# Reshaping a minibinder against a Bacteroidota HPt domain

The binder covered a mostly helical surface of an HPt domain-containing protein from Bacteroidota, where hydrophobic side chains lay among polar and charged ones. Nothing here was measured: both the structures and the outcomes came from computational prediction.

Target: MKQPIQLDELLERVSGNIEFINLMMDTFYNSCEERLSTMEREFEAHNYDELADRAHQLKGIVGNLSIKEAVGILKKLHEEARLKNDKQIKKLLLKLRQSIDKAHQFYLTDPIFKK

Starting binder: MKLKKKERRELKREIKRAIGMELIQELWDNNGGKLPTKEQVEEINKEVKRRLKKVLKELGLEDLIDED

This is the structural model for those sequences.
Amino acid sequence: MKQPIQLDELLERVSGNIEFINLMMDTFYNSCEERLSTMEREFEAHNYDELADRAHQLKGIVGNLSIKEAVGILKKLHEEARLKNDKQIKKLLLKLRQSIDKAHQFYLTDPIFKK
Amino acid sequence: MKLKKKERRELKREIKRAIGMELIQELWDNNGGKLPTKEQVEEINKEVKRRLKKVLKELGLEDLIDED
């Protein structure tokens, strides 16, 4: 995994419109803490079905953003939530935060985004 | 309200950005987070322009509608 955000696919979809990419990134990171905190609360409450559903939804969103590492983590999180594997769910939630934070720092600092 | 030209342009940009963020959120809520098609991106851009025109008219900023 070379880049936290895989831009080739995303740029092709928006026809090179980096402003649209930035809009998607800003939209996600504006709500990101709420999304992650909700998943963590669902885990702590043993609401495994809600957690799995939210992991599936979030997987689609980070896929829109080409954050491929997070897509993989969320696929596994969806699976482990359905199996109620608490130890794996906890590990994956931590990895998820780290992956999303890494992509955030890349977004905030890489000159391709022209901030 | 009497804003200088620079402040009026900055307000337009802020309104446009807020509209865009709302439309992206609706896209994600309605399509399950799937990657947007080129057609969906184009429709979002059109709807941003349409909503921005309405808001600018309501705020008395019609002189900014045709500025990109």

The 68-residue binder met this surface with two helices and their connecting loop. Its Ile24 and Trp28 lay against a patch including target Met24 and Thr27, its loop passed target Asn64, and its second helix touched target Phe20. Each variant was built on, and compared with, the current lead, initially the starting design.

## The loop and the first helix

K34D decreased predicted affinity. The binder's Lys34 had made a backbone hydrogen bond to target Asn64, but the variant had no reliable pose. Aspartate has the same backbone groups, so that contact alone did not explain the result.

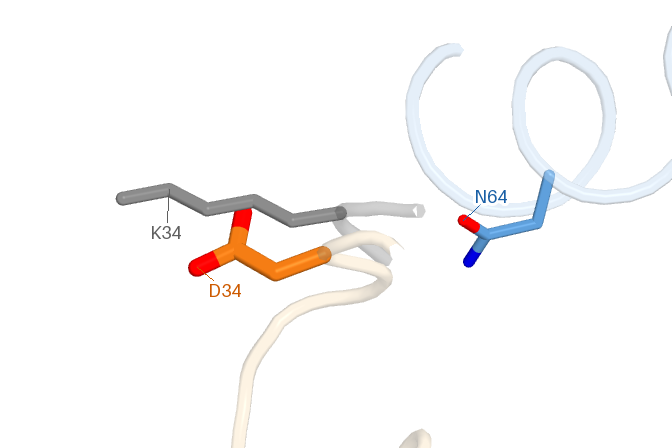
K34D near target Asn64, with the old side chain gray, the new one orange and target residues blue. Dashes in these pictures mark polar contacts in a single prediction; the text follows the consensus of the predictions, so the two can differ.

P36A increased predicted affinity and became the current lead. Proline had rested on target Met24, whereas alanine formed a backbone hydrogen bond to target Asn64. Replacing proline frees a backbone NH and relaxes the chain, which may have helped the loop settle. Elsewhere, binder Lys16 gained a salt bridge to target Glu19, while binder Gln25 lost its hydrogen bond to target Arg35.

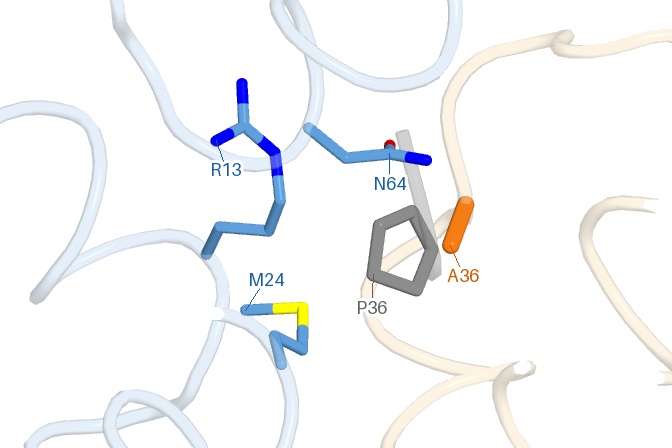
P36A with target Arg13, Met24 and Asn64.

A variant combining I24V, Q25L, W28R and A36L was predicted to bind far worse. It could not be placed with confidence. The binder's Trp28 had covered target Met24, Thr27, Phe28, Ile61 and Leu65, so putting a charge on this largely nonpolar patch was a plausible cause, though it was not tested alone.

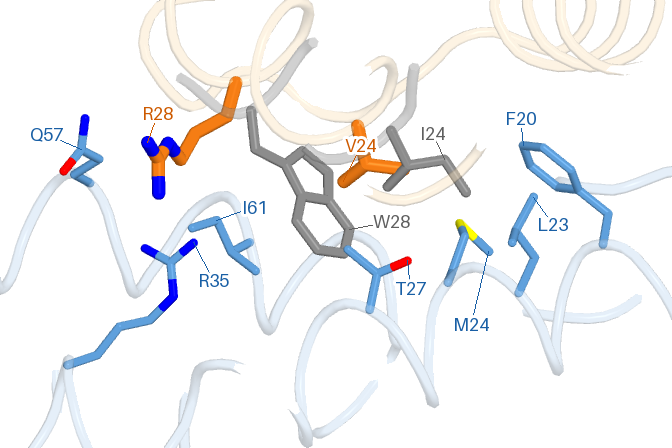
W28R and I24V with target Phe20, Leu23, Met24, Thr27, Arg35, Gln57 and Ile61.

## The second helix and its surroundings

With N45M, predicted affinity increased, and the change was kept. Asparagine had touched only target Phe20; methionine also reached target Glu19 and Leu23. A longer, flexible, nonpolar side chain probably covered this hydrophobic spot better than a short amide.

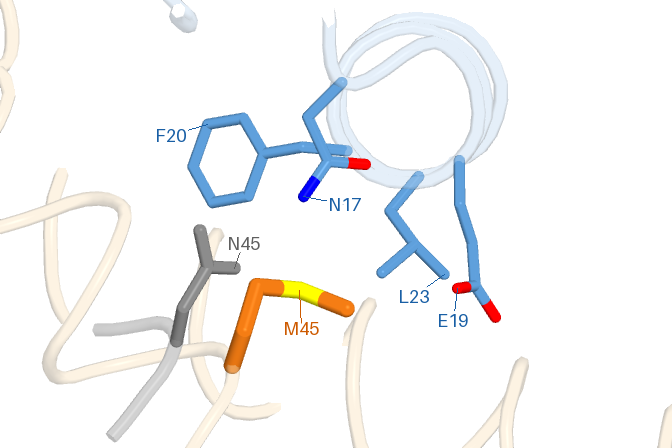
N45M with target Asn17, Glu19, Phe20 and Leu23.

I44V left predicted affinity about the same and was not adopted. Valine still lay against target Phe20, suggesting that isoleucine's extra carbon added little.

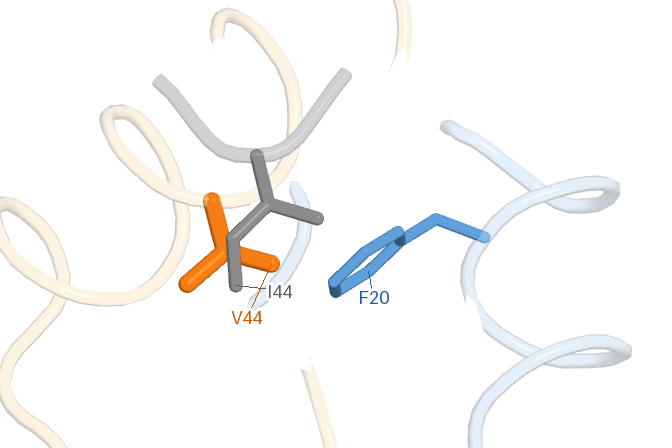
I44V beside target Phe20.

M45Y brought a large decrease in predicted affinity. Tyrosine retained target Phe20 but gave up methionine's contacts with target Glu19 and Leu23, and binder Lys34 lost its backbone hydrogen bond. The rigid ring may have been unable to follow the surface as methionine had.

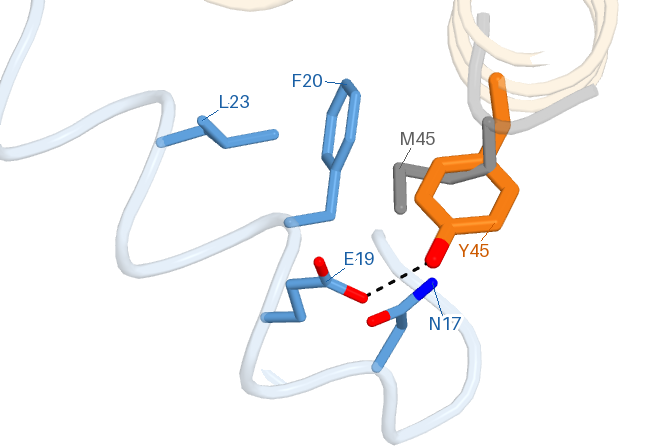
M45Y with target Asn17, Glu19, Phe20 and Leu23.

Together, G20S, L35V and M45D were predicted to bind worse. The binder's Ser20 met target Leu23 and its Val35 added target Arg13, but its Asp45 only grazed the target. Trading methionine's packing for a short, charged group may have outweighed those gains.

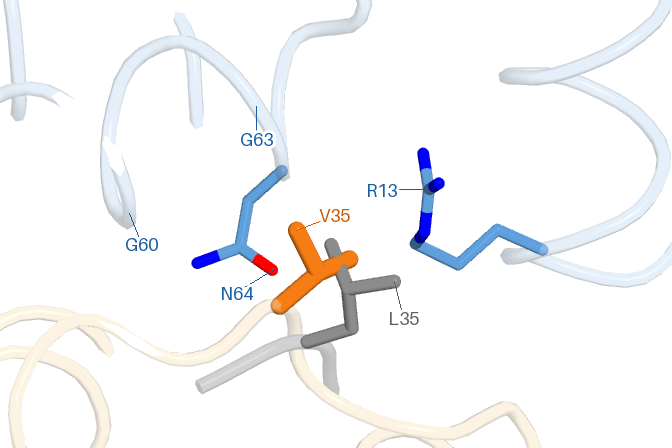
L35V with target Arg13, Gly60, Gly63 and Asn64.

## The rim around target Glu19 and Leu23

K16A made little difference to predicted affinity, so lysine stayed. Alanine lost the salt bridge to target Glu19 and found no lasting replacement. Ion pairs exposed to water often contribute little, which may have been the case here.

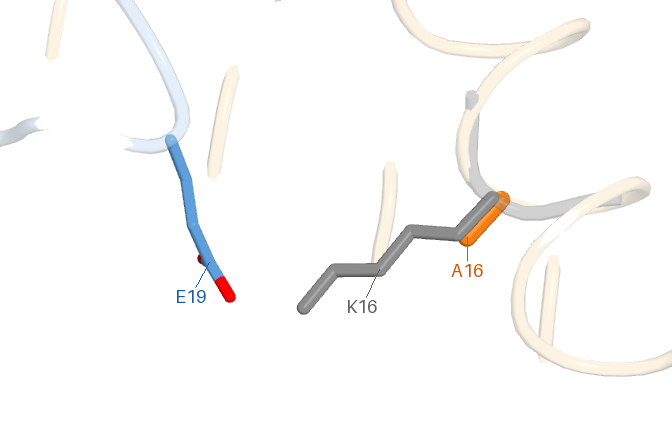
K16A near target Glu19.

Predicted affinity increased with K16Y, R17K, M21S and L35V, which formed the new lead. The binder's Tyr16 lay across target Glu19 and Leu23, and its Val35 added target Arg13. Binder Lys17 lacked arginine's salt bridge to target Asp26, and binder Ser21 gave up most of methionine's packing. New hydrogen bonds joined binder Gly32 to target His56 and binder Glu42 to target Ser15. This variant alone could not show which change mattered.

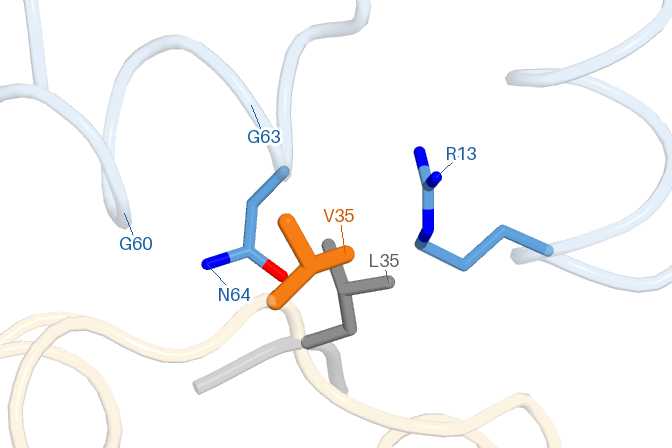
L35V with target Arg13, Gly60, Gly63 and Asn64.

The combination of G20L, I24V, G33S and K34S was predicted to bind much worse. Binder Leu20 pressed on target Leu23, while binder Tyr16 and position 24 both lost that residue. Binder Ser34 made a backbone hydrogen bond to target Asn64, but binder Gly32 lost its bond to target His56. Leucine may have crowded its neighbors, or serine restricted the loop at position 33.

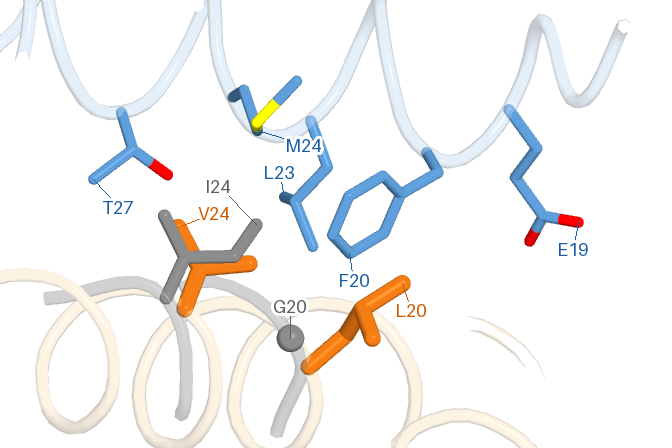
I24V and G20L with target Glu19, Phe20, Leu23, Met24 and Thr27.

Y16A decreased predicted affinity. Tyrosine's packing on target Glu19 and Leu23 disappeared, and alanine made no stable contact. Since replacing lysine with alanine had been neutral, the ring apparently supplied something the salt bridge had not.

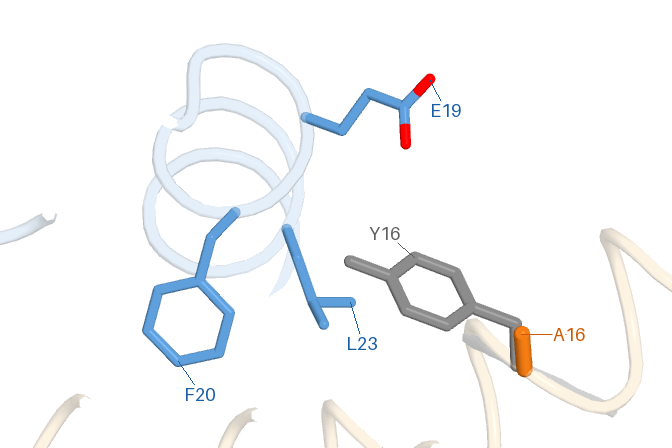
Y16A with target Glu19, Phe20 and Leu23.

Y16L, I24V and M45S together were predicted to bind worse. Binder Leu16 and Val24 both fell short of target Leu23. Binder Met45 had by then come to rest on target Val14, Asn17 and Phe20, and serine kept only Phe20. Shrinking all three side chains probably left too little hydrophobic surface covered.

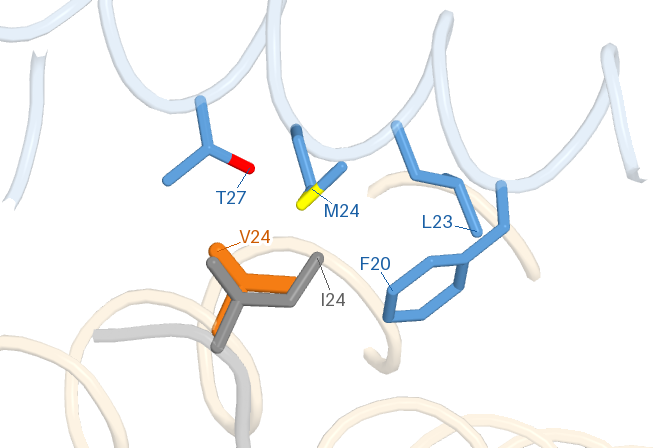
I24V with target Phe20, Leu23, Met24 and Thr27.

## The loop and the flanks of both helices

On this lead, K34D left predicted affinity essentially unchanged and was not kept. Both lysine and aspartate merely brushed target Gly60 and Asn64. Unlike in the starting design, binder position 34 had no hydrogen bond to lose, so its effect seemed to depend on how the loop sat.

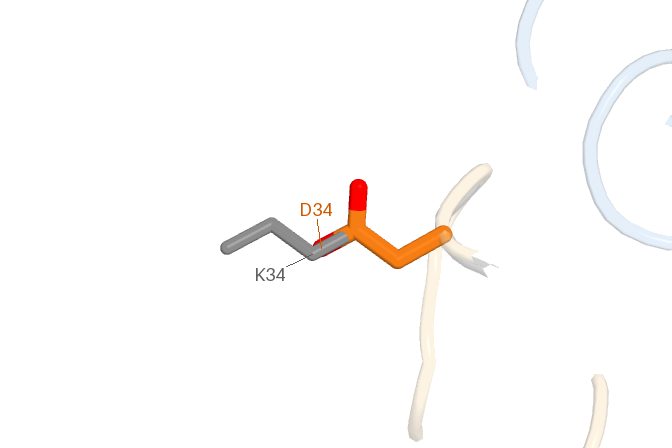
K34D, with no target residue close enough to be drawn.

Predicted affinity decreased sharply with Y16S, G20E and E42S. The two serines lost, respectively, the packing on target Glu19 and Leu23 and the hydrogen bond to target Ser15. Binder Glu20 placed a charge against nonpolar target Leu23. Any of these could have contributed.

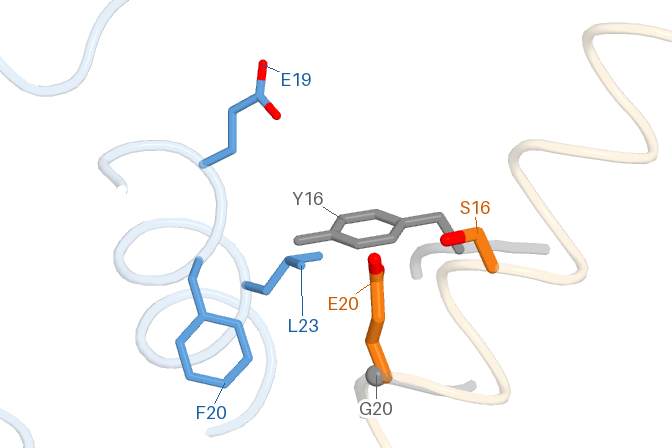
Y16S and G20E with target Glu19, Phe20 and Leu23.

A variant carrying G20F, K38Y and E42Q was predicted to bind far worse. The new phenylalanine contacted target Phe20, Leu23 and Met24, but binder Ile24 lost the first two, suggesting competition for the same space. Binder Lys38's salt bridge to target Glu12 and binder Glu42's hydrogen bond to target Ser15 also vanished.

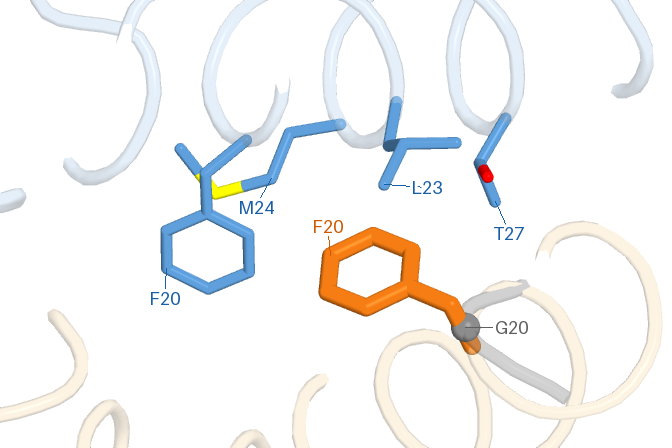
G20F with target Phe20, Leu23, Met24 and Thr27.

D29N had no clear effect on predicted affinity, and the lead stood. Aspartate had only skimmed target Arg35 and Gln57, and asparagine skimmed Gln57, so the charge probably mattered little.

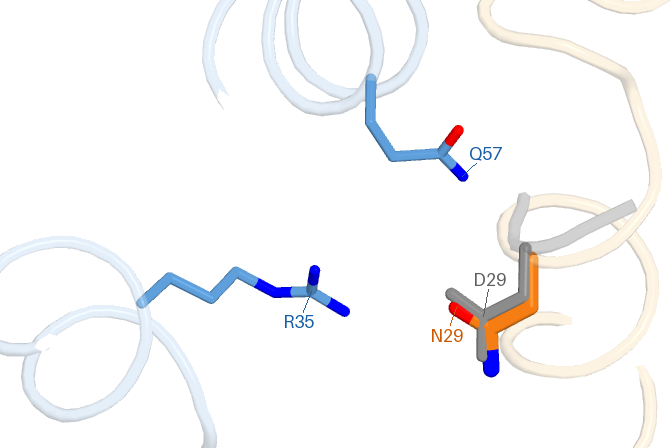
D29N near target Arg35 and Gln57.

Y16W was predicted to bind about equally well, and tyrosine remained. Tryptophan covered the same target residues, Glu19 and Leu23, suggesting that an aromatic face mattered more than tyrosine's hydroxyl.

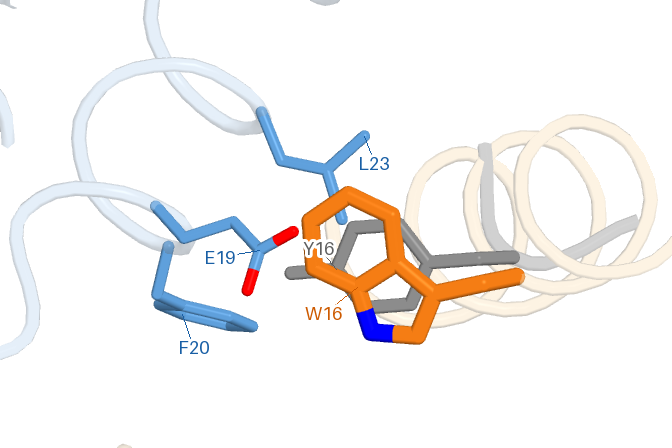
Y16W with target Glu19, Phe20 and Leu23.

I24V, N31V and K49Q together increased predicted affinity and were carried forward. Binder Val24 kept isoleucine's partners, target Phe20, Leu23, Met24 and Thr27. Binder Val31 grazed target Asn64, and binder position 49 remained without a steady contact, so the new side chains explained little directly. The loop may have been seated better: binder Gly33 and Lys34 gained backbone hydrogen bonds to target Lys59 and Asn64, although binder Gly32 lost its bond to target His56.

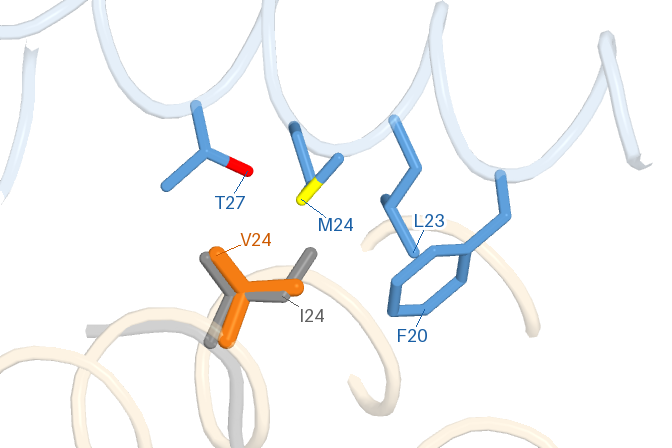
I24V with target Phe20, Leu23, Met24 and Thr27.

## The assembled interface

That variant was the best overall. It carried K16Y, R17K, M21S, I24V, N31V, L35V, P36A, N45M and K49Q, had a confidently modelled interface, and was predicted to bind far better than the starting design.

Final binder: MKLKKKERRELKREIYKAIGSELVQELWDNVGGKVATKEQVEEIMKEVQRRLKKVLKELGLEDLIDED

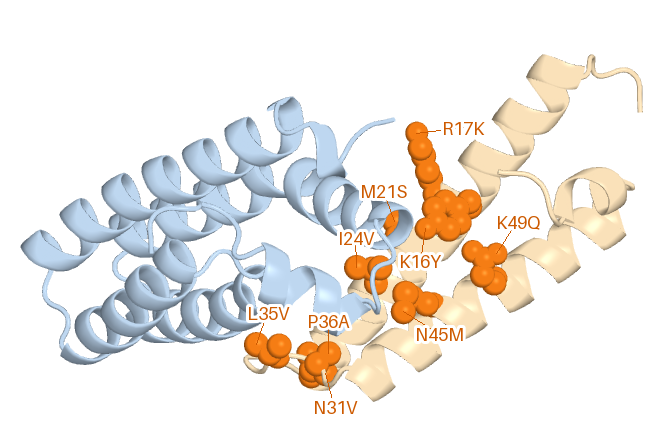
The final complex, with the target pale blue, the binder pale orange and side chains that differ from the start as orange spheres.

The predictions favored nonpolar coverage of the target's Phe20, Leu23 and Met24 patch. On the binder, this meant an aromatic ring at 16, isoleucine or valine at 24 and 44, and flexible methionine at 45. Trp28 extended the coverage to target Phe28 and Ile61, though it was never changed alone.

Around this core, the favored design used alanine rather than proline at binder position 36 and backbone hydrogen bonds from the loop to target Lys59 and Asn64. Binder Lys38 and Glu42 paired with target Glu12 and Ser15, but their separate worth was untested.

The clearest changes to avoid were tyrosine at binder position 45 and trimming the ring at 16 to alanine. Evidence from combined changes also argued, less firmly, against arginine at 28, short polar residues at 45, and replacing the binder's Gly20, even with side chains that made new contacts.